The site on L-rhamnose mutarotase considered here posed a problem of mixed chemistry. Its helices and an adjoining loop presented nonpolar side chains among glutamates, lysine and exposed backbone groups, so a partner had to cover greasy surface while accommodating polar neighbors. A series of nanobody variants was ranked against this site. All structures and outcomes were computed, and none was measured.

Target sequence: MRRVAWQMQVRKDRVEKYKEVHRNVWPELLAVLSKHGWHRYSIFMNKDAMVFGYFETDTDFQTALEGFASEEVTARWSEAVGDLVDIPEGTEPKDIIVELEEVFHLD

Starting nanobody: QLQLVESGGGLVQAGGSLRLSCTASGSALVMGWFRQGPGKEREFVASIFVILGTKYYVDSVKGRFTISRDNAKNTLYLQMNSLKSEDTAVYYCAADRRGRKTKDDHWGKGTRVTVSS

Here is the predicted structure of the unmutated complex.
Amino acid sequence: MRRVAWQMQVRKDRVEKYKEVHRNVWPELLAVLSKHGWHRYSIFMNKDAMVFGYFETDTDFQTALEGFASEEVTARWSEAVGDLVDIPEGTEPKDIIVELEEVFHLD
Amino acid sequence: QLQLVESGGGLVQAGGSLRLSCTASGSALVMGWFRQGPGKEREFVASIFVILGTKYYVDSVKGRFTISRDNAKNTLYLQMNSLKSEDTAVYYCAADRRGRKTKDDHWGKGTRVTVSS
């Protein structure tokens, strides 16, 4: 399995809402995440509302993202969470959810 | 292979409205619209980042055009209001798997919009 980490900036005035929607993630969304290889998936947040996702997959981040993006439920999820993300004007989609480099691993 | 099929183009008078549709056979991280007017290069019009629903517009269409997506039908829309003669163009549906808003891997055949005075 490949280890994937990513980061994304949440709006500081939306932190509590972000946490709330992730406490009760829709069962249908959980199913499509598992279907597309999002295993052992956690999201962490620092004091500046930057979130860090970690998961393990048999493919890669691009493939897992495309699979997730292909599902009908993802469009409904984007309506629930899209406004919570801090996206400065002119930011390209590739720079909103940014894959991180693995610099250390211990089994 | 991702296939994109546009529809909804036609002739409309200035100040009028049209809604363009694009049905996709698969997925991409960014879906959007480009256009090519007479004697002009193809230009970006609007796009949506599918994962978050983030929408992007060229300045000349802000407030007049709205991009949206039908969750159930994998269909992208462009609602064009307050149309002007300079909006006359072939409109192309486009998709980019690499998350870029202005450079795309896949294109439809286009649908023609003509705005008359």
């Amino acid at each position: 399995m490949r280890r994937v980490a990513w980061q994304m900036q949440v709006r500081k005035d939306r932190v509590e809402k972000y946490k709330e929607v992730h406490r009760n993630v829709w069962p249908e969304l959980l199913a499509v995440l598992s279907k597309h290889g999002w295993h052992r998936y956690s999201i962490f947040m620092n004091k500046d509302a930057m979130v860090f996702g970690y998961f393990e997959t048999d493919t890669d981040f691009q493939t897992a993202l495309e699979g997730f993006a292909s599902e009908e439920v993802t469009a409904r999820w984007s309506e629930a969470v899209g406004d919570l993300v801090d996206i400065p004007e002119g930011t390209e989609p590739k720079d909103i959810i940014v894959e991180l480099e693995e610099v250390f691993h211990l089994d | 292979q991702l296939q994109l099929v546009e529809s909804g183009g036609g002739l409309v008078q200035a100040g009028g409205s049209l809604r363009l549709s694009c049905t996709a056979s698969g997925s991409a991280l960014v879906m959007g619209w480009f256009r090519q007017g007479p004697g002009k290069e193809r230009e970006f019009v609007a796009s949506i980042f599918v994962i978050l629903g983030t929408k992007y517009y060229v300045d000349s269409v802000k407030g007049r055009f709205t991009i949206s997506r039908d969750n159930a039908k994998n269909t992208l829309y462009l609602q064009m209001n307050s149309l002007k003669s300079e909006d006359t163009a072939v409109y192309y549906c486009a998709a980019d798997r690499r998350g870029r808003k202005t450079k795309d891997d896949h294109w439809g055949k286009g649908t023609r919009v003509t705005v008359s005075s």

Residues were numbered sequentially along each chain, without an antibody numbering scheme. Each step was made from and compared with the current lead, initially the starting nanobody.

## Step 1: I51D/R100Y

Binder Ile51 rested against target Phe68 and Ala69, and binder Arg100 against target Lys94. The substitutions were predicted to destabilize the complex greatly and were dropped. No reliable pose emerged. Placing a carboxylate against nonpolar surface was probably costly, although the two effects were not separated.

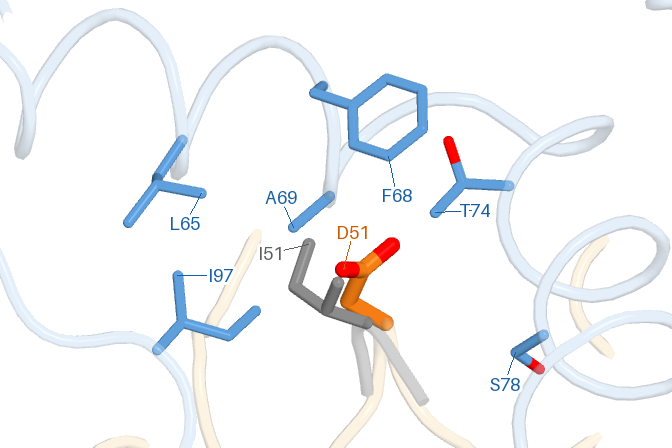
I51D overlaid on the earlier pose near target Phe68 and Ala69, with the old side chain gray, the new one orange and target residues blue. Throughout, dashed lines are the polar contacts of just the one model drawn; the text follows the consensus of the predictions, so the two can differ.

## Step 2: Y56V/R100N

Binder Tyr56 hydrogen-bonded to the backbone of target Thr91 and lay against Pro93, while binder Arg100 met target Lys94. The result was a large predicted loss, and the lead stood. The variant could not be placed with confidence. Valine lacks tyrosine's reach and hydroxyl, but losing the arginine may also have mattered.

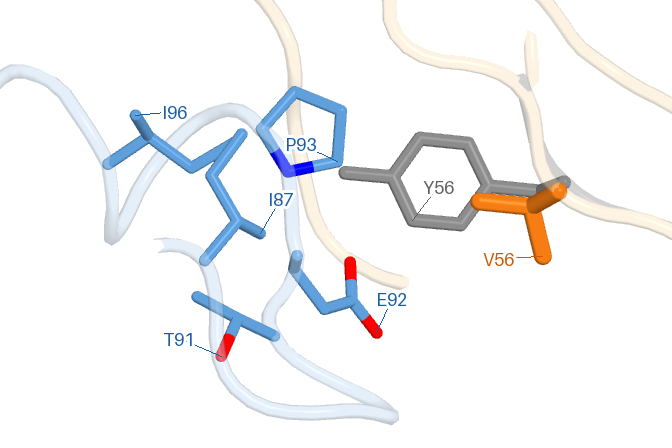
Y56V overlaid on the earlier pose beside target Thr91 and Pro93.

## Step 3: G53F

Binder Gly53 only grazed target Ser78. Phenylalanine was predicted to be very harmful and was rejected. The binding geometry became uncertain, perhaps because the ring had no room beside the target helix, or because the binder loop needed glycine's backbone freedom.

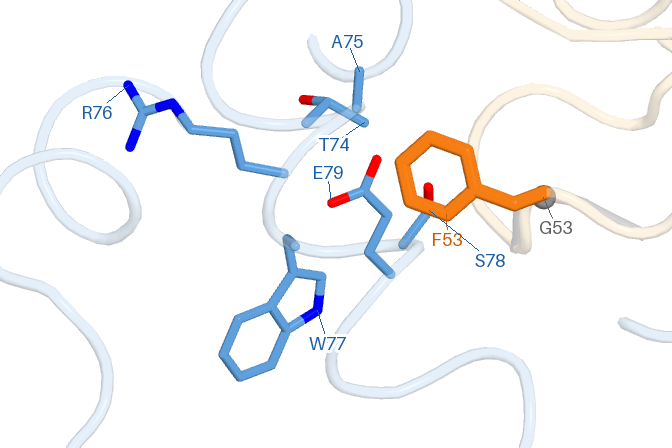
G53F overlaid on the earlier pose near target Ala75 and Ser78.

## Step 4: T102D

Binder Thr102 made marginal contact with target Glu92. Aspartate was predicted to stabilize the complex, and this variant became the current lead. Asp102 brought a like charge near that glutamate, which could hardly explain the gain. Binder Lys101, however, now lay against target Gly90, suggesting a favorable adjustment of the binder loop.

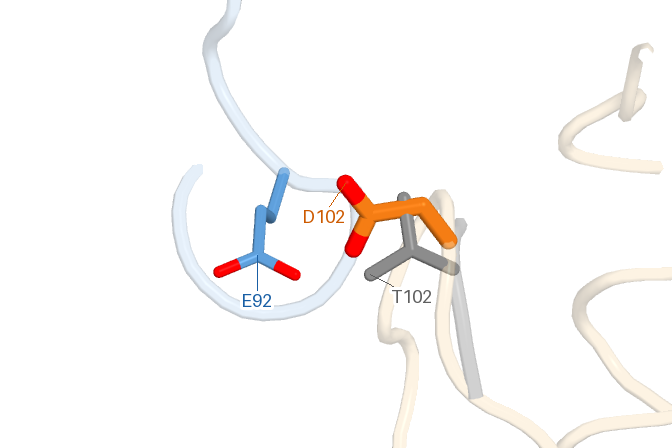
T102D beside target Glu92.

## Step 5: L29N/I51V

Binder Leu29 touched target Leu65 and Glu66, and binder Ile51 covered target Leu65, Phe68 and Ala69. A large predicted loss ruled the pair out. No dependable pose was found. Both substitutions removed nonpolar surface facing the same helical patch, a plausible shared cause.

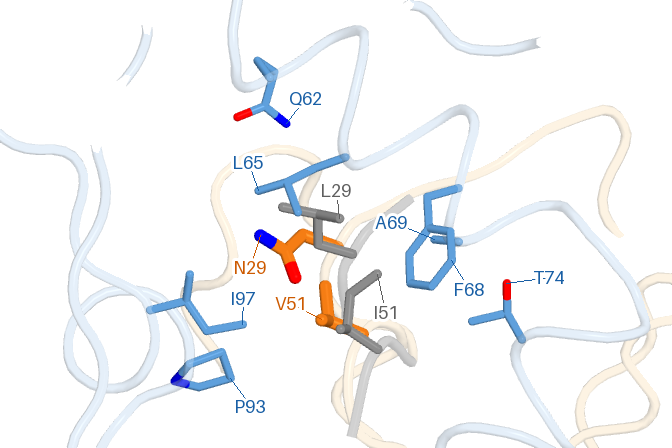
L29N/I51V overlaid on the earlier pose near target Leu65, Phe68 and Ala69.

## Step 6: Y56H/G99N

Binder Tyr56 engaged target Thr91 and Pro93, while binder Gly99 formed a backbone-to-backbone hydrogen bond with target Lys94. The pair was predicted to be harmful and was not kept. His56 only brushed target Ile87, and binder Lys101 lost its contacts with target Gly90 and Glu92. Asn99 hydrogen-bonded to target Gln62 and the Ile97 backbone instead, apparently without making up for these losses.

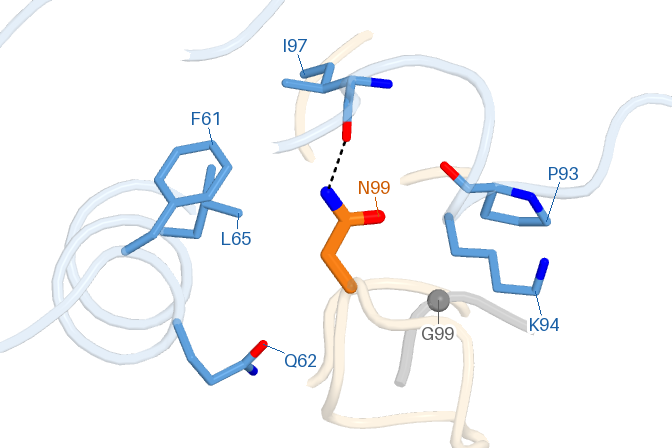
G99N among target Gln62, Lys94 and Ile97.

## Step 7: V50L/R98K

Binder Val50 sat against target Ala69, and binder Arg98 scarcely reached target Lys94. A predicted gain made this variant the current lead. The new side chains made only faint contacts, Leu50 with target Ala69 and Thr74, and Lys98 with target Lys94. The benefit may have been indirect: binder Ser27 and Ile51 gained packing against target Glu66 and Ile97, respectively, and binder Arg69 replaced Asn71 against target Ala75.

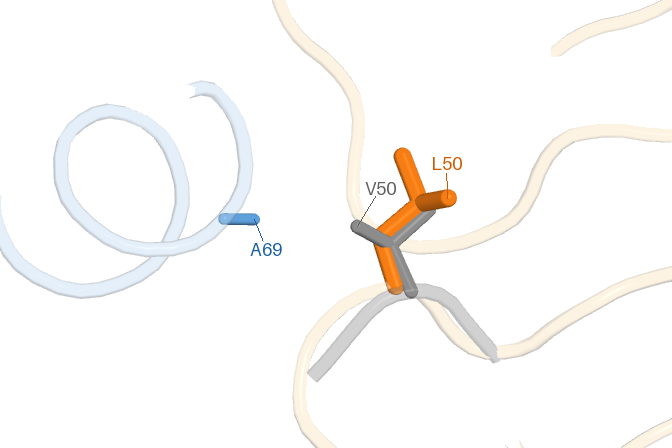
V50L beside target Ala69.

## Step 8: R100W/K101H

Binder Arg100 skimmed target Glu92, Pro93 and Lys94. Binder Lys101 lay along target Gly90 and Glu92, its backbone hydrogen-bonding to the latter. The substitutions were predicted to destabilize the complex and were discarded. Neither ring found a lasting contact, and the bond from binder Gly99 to target Lys94 vanished, suggesting that this binder loop no longer fitted.

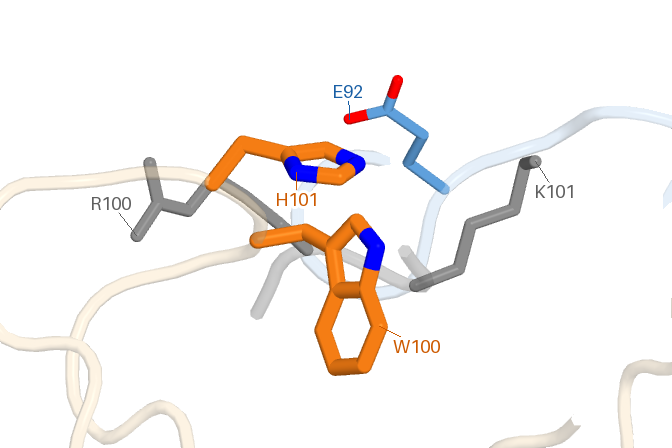
R100W/K101H near target Glu92, with the old binder overlaid on the new pose.

## Step 9: L50V

Binder Leu50 lightly touched target Ala69 and Thr74. Restoring valine gave a large predicted loss, so leucine stayed. Val50 again nestled against target Ala69, but binder Arg69 lost its contact with target Ala75 and its hydrogen bond to Ser78. In this background, leucine seemed to act through the overall seating of the nanobody.

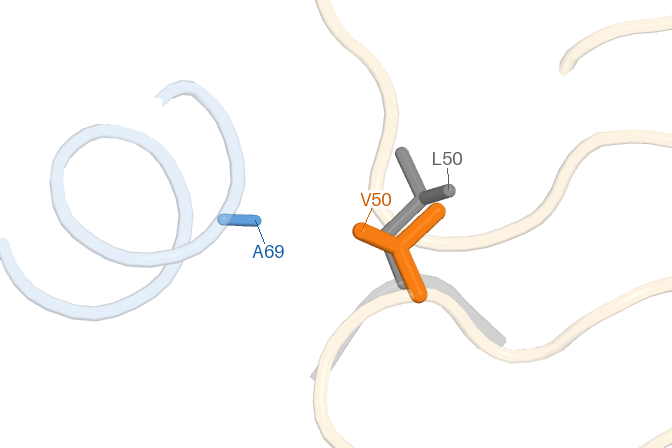
L50V next to target Ala69.

## Step 10: L29N/F49Y

Binder Leu29 contacted target Leu65 and Glu66, and binder Phe49 lay among target Pro93, Ile96 and Ile97. Predicted to be very harmful, the pair was set aside. The resulting pose was unreliable. Each substitution added a polar group at a largely nonpolar contact, and either could have incurred a cost for shedding water.

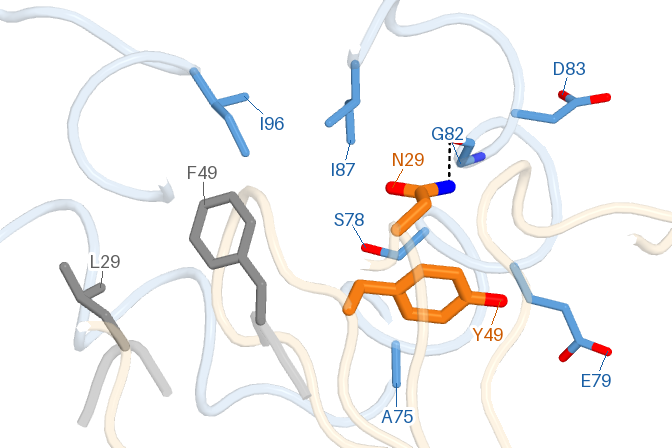
L29N/F49Y with target Ser78, Gly82, Ile87 and Ile96.

## Step 11: K98R

Binder Lys98 lay just within reach of target Lys94. The return to arginine was predicted to be harmless but no improvement, and the lead kept lysine. Arg98 made the same glancing contact, suggesting that the gain in step 7 had come mainly from V50L.

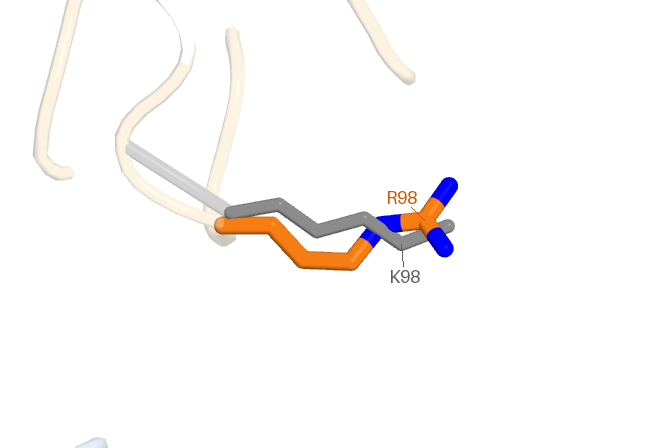
K98R, with no target residue near enough to be drawn.

## Step 12: T54S/K103Y

Binder Thr54 leaned on target Ile87, whereas binder Lys103 had no persistent partner. The pair was predicted to destabilize the complex severely and was dropped. Ser54 merely grazed target Gly82 and Ile87, Tyr103 found no steady contact, and binder Tyr56 lost its bond to target Thr91. Threonine's methyl group may have braced this region, though K103Y could also have been responsible.

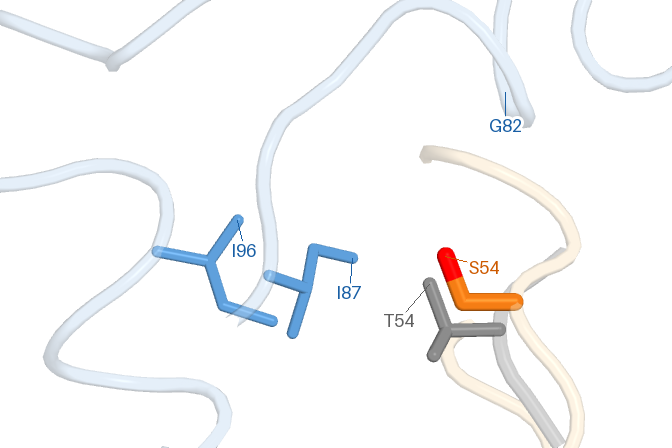
T54S near target Gly82, Ile87 and Ile96.

## Step 13: Y56M

Binder Tyr56 combined a hydrogen bond to the target Thr91 backbone with packing against Pro93. Methionine brought a predicted loss and was not retained. It preserved the proline contact without the hydrogen bond, and binder Asp59 came near the like charge of target Glu89. Nonpolar bulk alone appeared insufficient here.

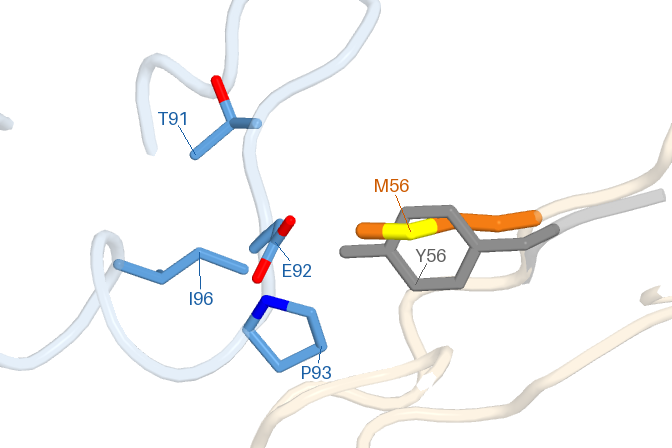
Y56M beside target Thr91 and Pro93.

## Step 14: L50V/D104A

Binder Leu50 brushed target Ala69 and Thr74, while binder Asp104 made no stable target contact. Together the substitutions were predicted to be helpful, and the variant became the current lead. Val50 settled against target Ala69, and Ala104 had no steady partner. Since L50V alone had fared badly in the same lead, the difference lay with D104A. The contacts did not explain it; removing a negative charge may have altered the binder loop or eased repulsion from this acidic site.

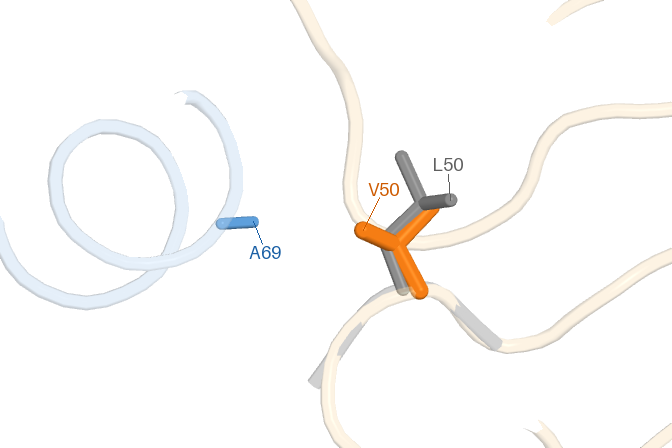
L50V with target Ala69.

## Step 15: F49I/I51L

Binder Phe49 spanned target Pro93, Ile96 and Ile97, and binder Ile51 met target Phe68 and Ala69. The predicted loss was large, and the lead was unchanged. Ile49 reached only the proline. Leu51 kept the old contacts and added target Leu65 and a backbone hydrogen bond to Ser78, while binder Leu52 shifted from target Val85 to Ile96. Loss of the aromatic ring was the likelier cause, but it was not tested alone.

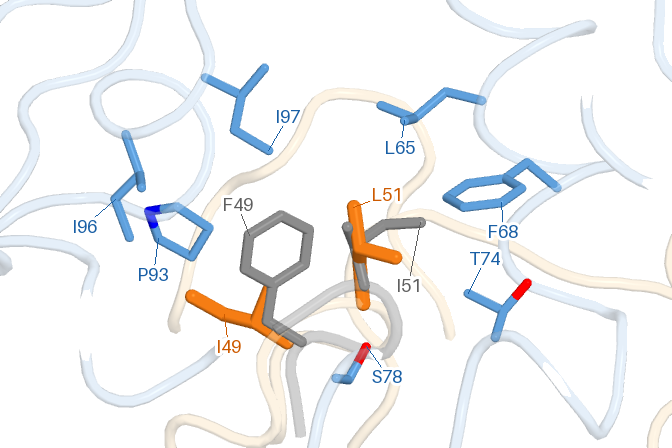
F49I/I51L among target Phe68, Pro93, Ile96 and Ile97.

## Step 16: F49W/V50L

Binder Phe49 again covered target Pro93, Ile96 and Ile97, with binder Val50 on target Ala69. The pair was predicted to be about neutral and was not adopted. Trp49 retained phenylalanine's partners, while Leu50 touched the target only lightly. Elsewhere contacts were traded, with binder Ile51 moving from target Phe68 to Leu65 and binder Tyr56 from target Pro93 to Gly90. A larger ring seemed tolerable, at least alongside Leu50.

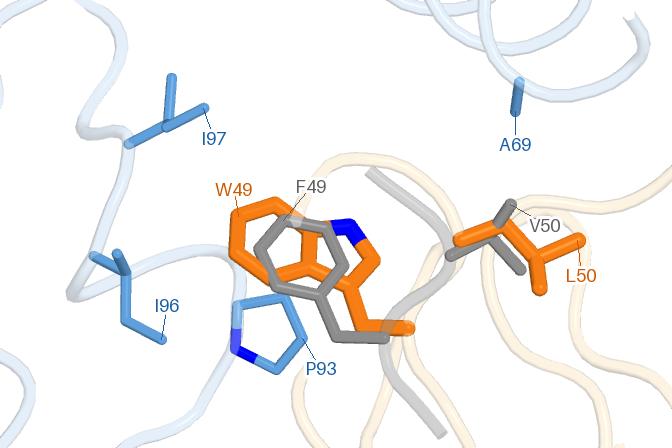
F49W/V50L near target Ala69, Pro93, Ile96 and Ile97.

## The final design

The best design was that of step 14, which differed from the start by R98K/T102D/D104A. It represented a large predicted gain over the start, and its interface was modelled with confidence.

Final sequence: QLQLVESGGGLVQAGGSLRLSCTASGSALVMGWFRQGPGKEREFVASIFVILGTKYYVDSVKGRFTISRDNAKNTLYLQMNSLKSEDTAVYYCAADRKGRKDKADHWGKGTRVTVSS

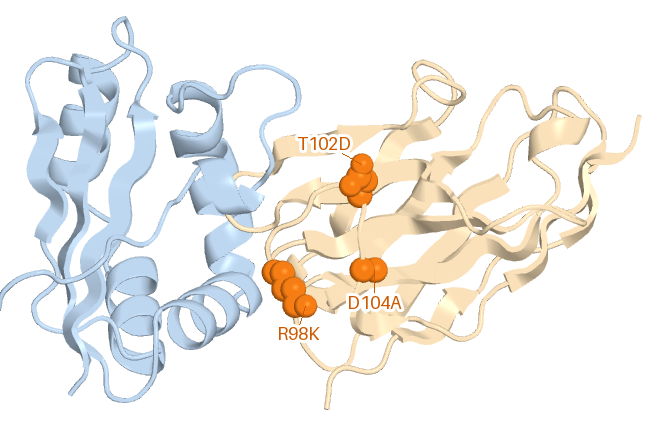
The final complex, with the target pale blue, the binder pale orange and side chains that differ from the start as orange spheres.

The predictions favored a nonpolar core, with binder Leu29 and Ile51 against the helical surface of target Leu65, Phe68 and Ala69, and a hydrophobic aromatic ring at binder position 49 over target Pro93, Ile96 and Ile97. Around this core they favored binder Thr54 against target Ile87, and hydrogen bonds from the binder's Tyr56 side chain and its Gly99 and Lys101 backbones to target Thr91, Lys94 and Glu92, respectively. Binder Arg97 formed a salt bridge with target Glu66 but was never varied.

At the binder's periphery, the predictions preferred Asp102 and Ala104 and accepted lysine or arginine at 98, while the merit of valine or leucine at 50 depended on the background. They disfavored a bulky replacement for Gly53 and the loss of Tyr56. On the weaker evidence of paired substitutions, they also argued against polar groups in the core and rings at 100 and 101.